User: A methionine on one of the target's helices lies against several binder side chains at once. The target is an HTH cro/C1-type domain-containing protein from Thomasclavelia, possibly just one domain of it.

Target sequence: MATKSKVSQAIMNLQVTMGFTRNEAIKFNYKNTSDRFQKNIVPALIFLQQEMRYKSTDLDNLYNSGSRWYQGVIKKDVSRNIKINTIIKLATAFEMTPGELIDYIIEFGQNKK

Starting minibinder: SPELREALERAQALLAQLKREAKPSQYGAVASMQTYLNQLERMVDRAGDDPEAIRTTMNQLDLPEAAVRWLLS

How do they fit together?

Model: Every structure and outcome here is computed, with no experiment behind it. The methionine is target M18, contacted by S32, M33 and Y36 on binder helix 2 and by L63, P64 and A67 on helix 3. Further along helix 3, A66, A67, W70 and L71 cover target F20 and F28 between them.

User: What does M33W/W70I do to the binder?

Model: It is predicted to destabilize the complex severely. M33 rests on target M18, and W70 spans target F20, E24, K27, F28 and K31. The candidate has no reliable pose, and the two substitutions cannot be judged separately.

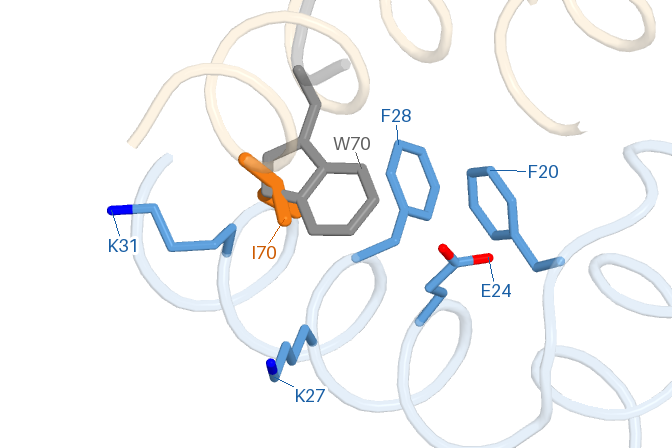
W70I beside target F20, F28 and K31, with the old side chain gray, the new one orange and target residues blue. In every panel, a dashed line is a polar contact in that particular model; the text follows the consensus of the predictions, so the two can differ.

User: And Y36E/W70R?

Model: The modelled interaction gets much weaker. Y36 covers target T17 and M18, so both substitutions trade a packed ring for a charge. No dependable pose emerges, perhaps because charges suit this largely nonpolar surface poorly.

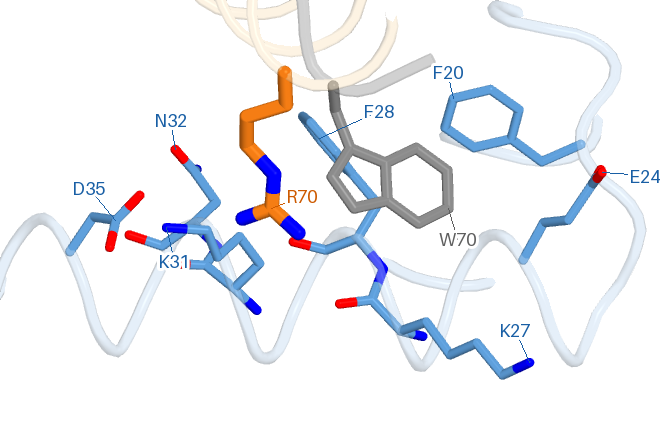
W70R, laid onto the earlier design's pose, near target F20, E24 and F28.

User: What about R55K?

Model: Predicted binding is essentially unchanged, and R55 stays. The arginine only brushes target K112, while lysine keeps the charge and grazes target Q110.

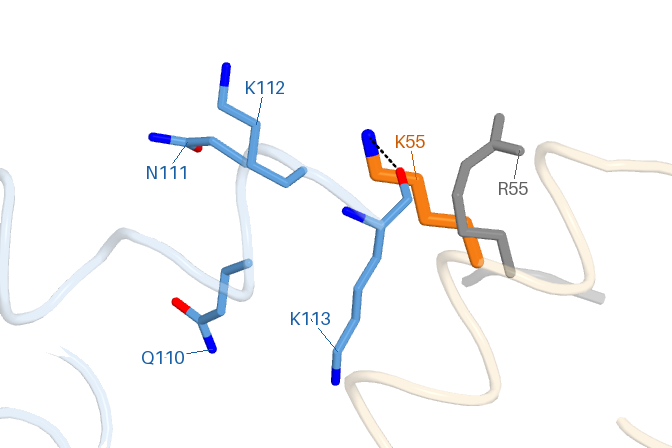
R55K near target Q110 and K112.

User: How does L63Q fare?

Model: Expected affinity holds level, so L63 remains. Leucine packs against target L14, M18 and F28, whereas glutamine skims these and N13. Binder A29 gains contact with target F20, which may compensate.

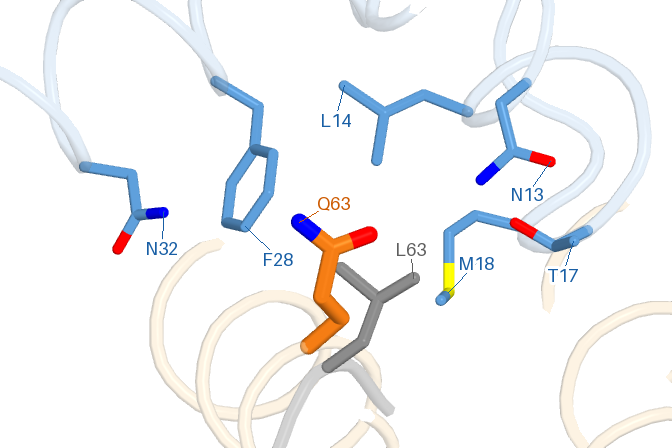
L63Q with target L14, M18 and F28.

User: What happens with Y36F/A67L?

Model: The pair is predicted to diminish binding. Position 36 loses its hydroxyl, and leucine replaces an alanine nestled among target M18, F20 and F28. Crowding is plausible, but the pose is uncertain and either substitution could be responsible.

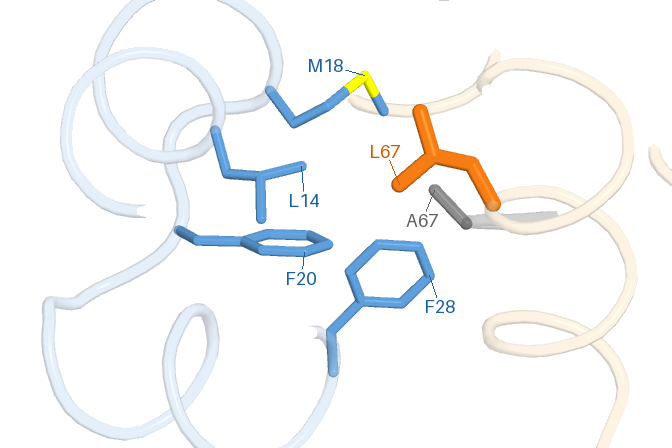
A67L among target M18, F20 and F28.

User: And W70Q alone?

Model: It is expected to reduce affinity sharply. The ring's contacts around target F20 and F28 give way to no trustworthy pose, suggesting that a flexible polar side chain cannot replace that flat surface.

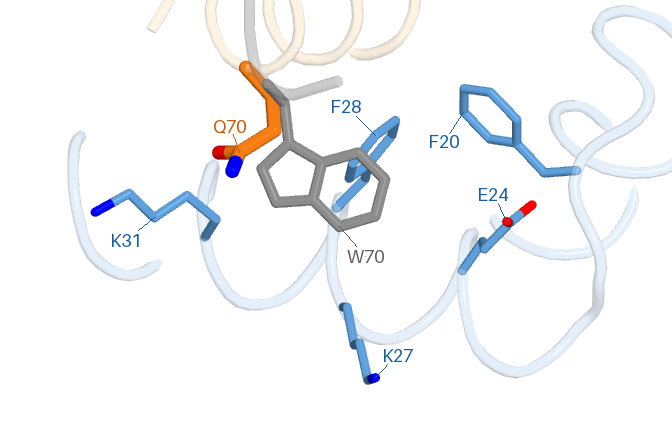
W70Q facing target F20, K27 and F28.

User: What about W70F?

Model: This substitution is predicted to boost binding, and the candidate becomes the best design so far. Phenylalanine keeps target F20, E24, K27 and F28 but lets go of K31. Binder L63 also loses target L14, and binder A67 loses target F28. The smaller ring may seat more comfortably, though the contacts alone don't explain the gain.

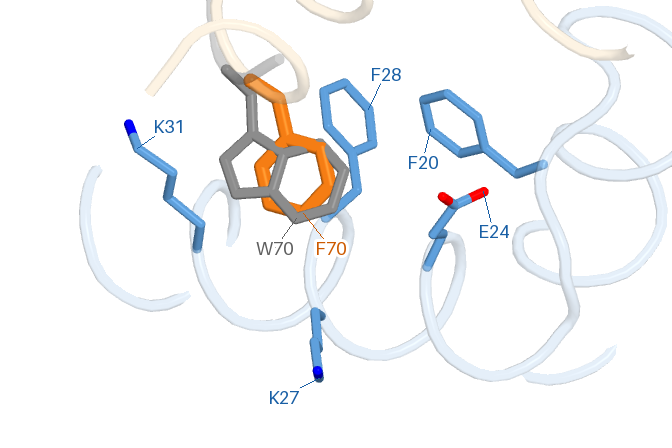
W70F facing target F20, E24 and F28.

User: With F70 in place, what does P2R/A29T do?

Model: The modelled interaction gets far weaker, and no pose is convincing. A29 lies against target G19, while P2, on binder helix 1, has no lasting contact with the target. The contacts don't reveal which substitution matters.

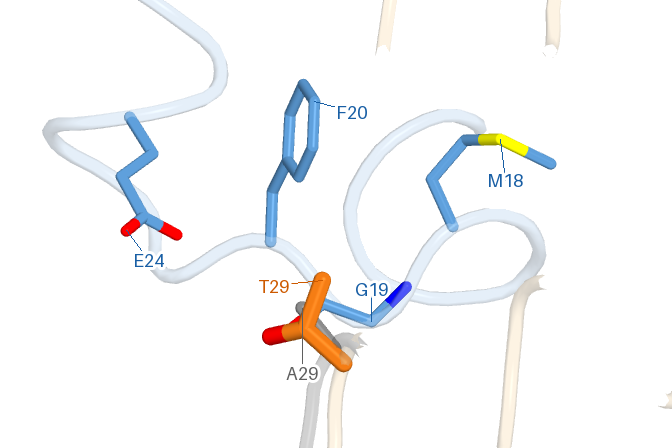
A29T beside target G19 and F20.

User: And S32T/Y36D?

Model: A large drop in affinity is expected. S32 sits on target M18 and Y36 on T17 and M18, but the candidate finds no settled pose. Threonine's branch may crowd the methionine, or aspartate may fail to cover it.

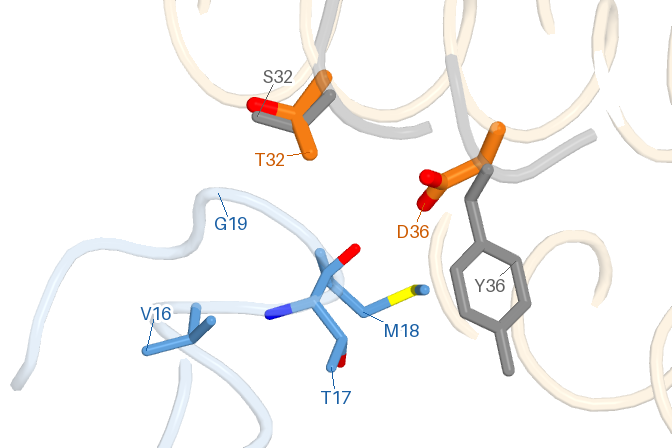
S32T/Y36D near target T17 and M18.

User: How about A67I/L71W?

Model: Together they are predicted to destabilize the complex greatly. A67 touches target M18 and F20, and L71 also touches F20. Enlarging both may hold the helix off the surface, though there is no reliable pose to confirm it.

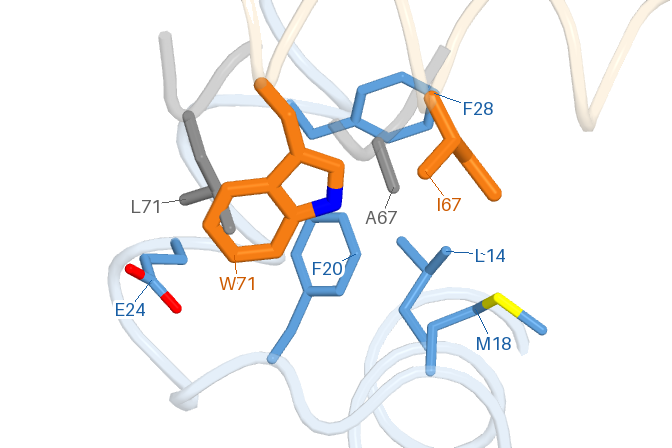
A67I/L71W around target M18, F20 and F28.

User: What comes of A29L/L71Y?

Model: These are predicted to diminish binding heavily, leaving the pose unresolved. A29 meets target G19 and L71 meets target F20, so added bulk on either side of that loop may be hard to accommodate.

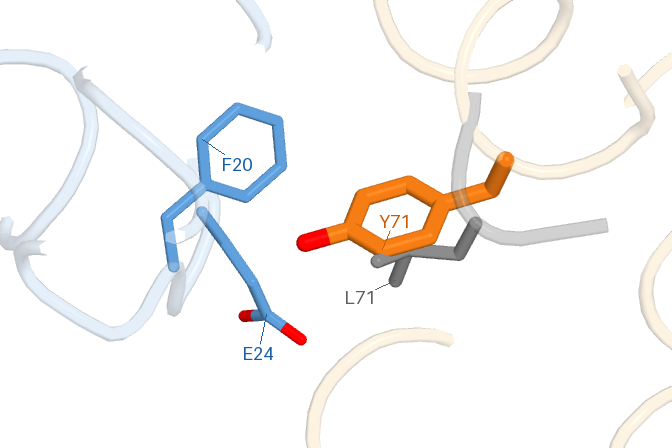
L71Y beside target F20 and E24.

User: And L63Y/A67L?

Model: The modelled interaction weakens drastically, with no credible pose. L63 lies on target M18 and F28, and A67 on M18 and F20. Every candidate enlarging position 67 loses ground, hinting at tight space, although each carries another substitution.

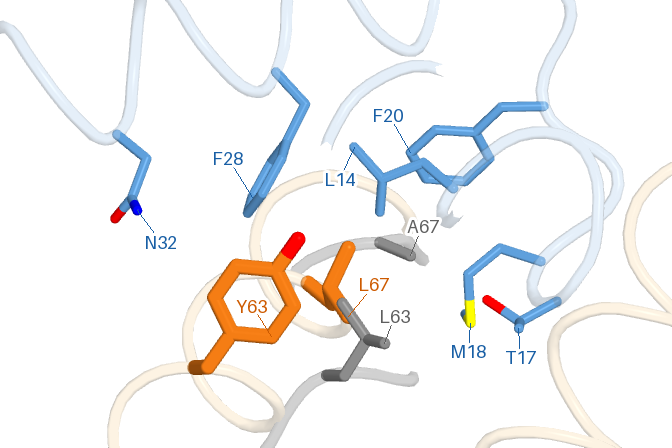
L63Y/A67L near target M18, F20 and F28.

User: What does A29T/P64L do?

Model: It is expected to enhance affinity, and both substitutions carry forward. Where alanine simply rests on target G19, T29 hydrogen-bonds to its backbone and packs against F20. L64 presses on target M18, which proline only grazes. Binder M33 gains target F20 and binder A67 regains target F28, while binder S32 loosens from M18.

Neither substitution earns sole credit. Since A29T also appears in P2R/A29T, that loss probably reflects P2R or the combination.

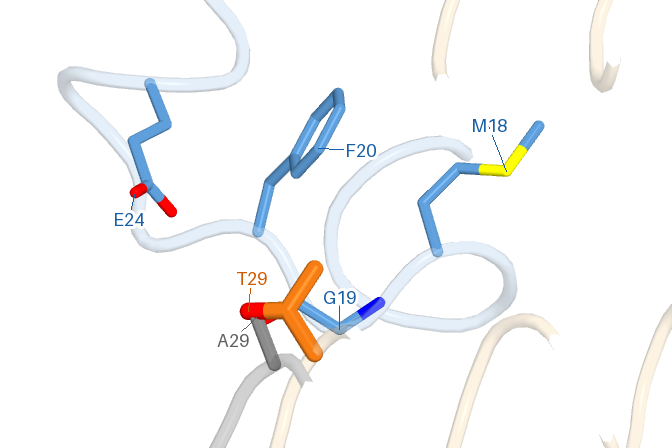
A29T beside target G19 and F20.

User: What about R55A on that design?

Model: No real change in binding is predicted, so R55 is kept. Arginine lightly touches target Q110 and N111, alanine just reaches N111, and binder N59 picks up target Q110. The long charged side chain seems dispensable.

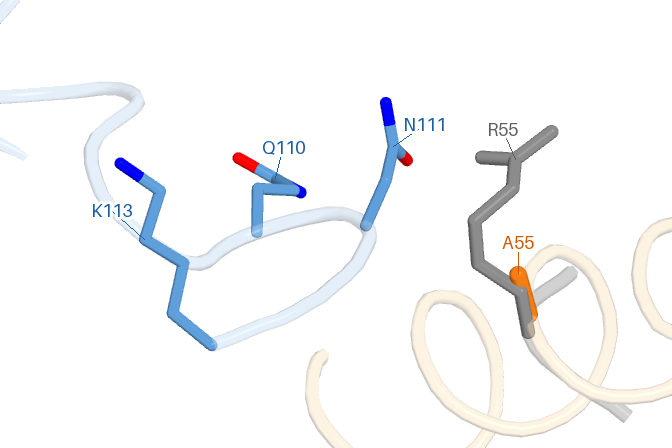
R55A near target Q110 and N111.

User: And S32A/L71A?

Model: The pair is predicted to stabilize the complex, giving a new best design so far. Serine only skims target T17, M18 and G19, whereas A32 packs on M18. A71 gives up leucine's contact with target F20, against which binder F70 sits firmly, and binder R55 and N59 settle onto target Q110. Smaller side chains may allow a closer approach, but their separate contributions are unknown.

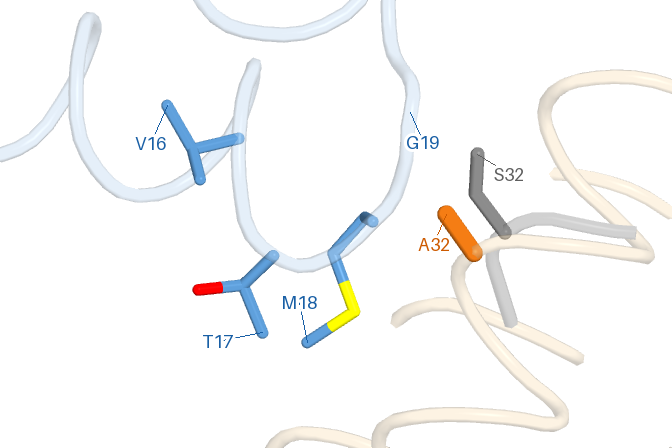
S32A near target T17, M18 and G19.

User: How does F70I fare?

Model: Expected affinity falls steeply. F70 lies across target F20, E24, K27 and F28, while isoleucine yields no dependable pose. Both are hydrophobic, so the flat aromatic shape probably matters.

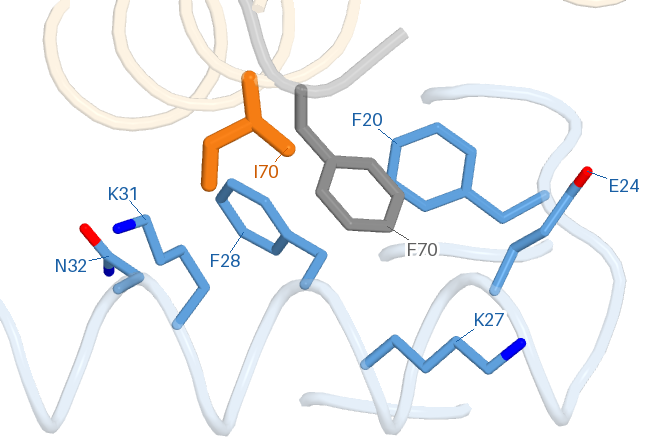
F70I facing target F20, K27 and F28.

User: What about M33I/A66M?

Model: The modelled interaction gets weaker, and the candidate is set aside. I33 keeps target M18 but loses methionine's reach to F20. M66 retains alanine's contact with target F28 and adds N32, while binder N59 loses target Q110. The added contact apparently doesn't offset the losses.

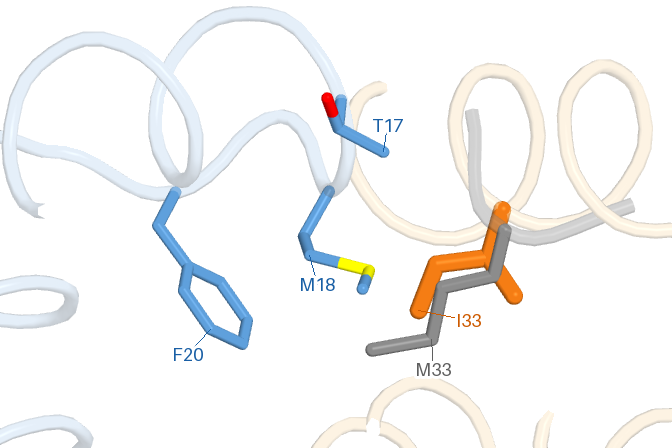
M33I beside target M18 and F20.

User: Which design comes out best overall?

Model: The one carrying A29T/S32A/P64L/W70F/L71A. Its predicted binding is far stronger than the starting design's, and its interface is modelled with confidence.

Final sequence: SPELREALERAQALLAQLKREAKPSQYGTVAAMQTYLNQLERMVDRAGDDPEAIRTTMNQLDLLEAAVRFALS

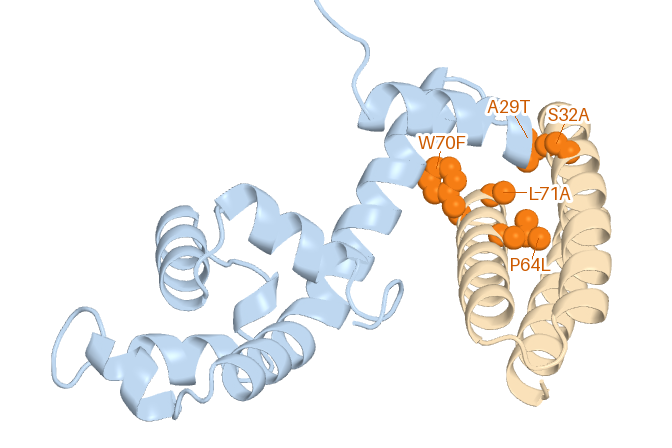
The final complex, with the target pale blue, the binder pale orange and side chains that differ from the start as orange spheres.

User: So what does this target want from a binder?

Model: The predictions favor close, mostly nonpolar packing around target M18, F20 and F28. The clearest preference is an aromatic ring at binder position 70, with phenylalanine ahead of tryptophan, and isoleucine or glutamine far behind.

In the favored design, binder M33, Y36, L63 and L64 surround the target's methionine, although position 63 tolerates glutamine. Alanines at 32, 66 and 67 fill the close approaches, and position 71 can stay small. Binder T29 offers a hydroxyl to the backbone of target G19. Binder R55 and N59 hydrogen-bond to the backbone of target Q110, though position 55 appears forgiving.

The predictions argue against losing the ring at 70 and, less firmly because those substitutions come in pairs, against bulk at 67, large rings at 71 and acidic side chains at 36.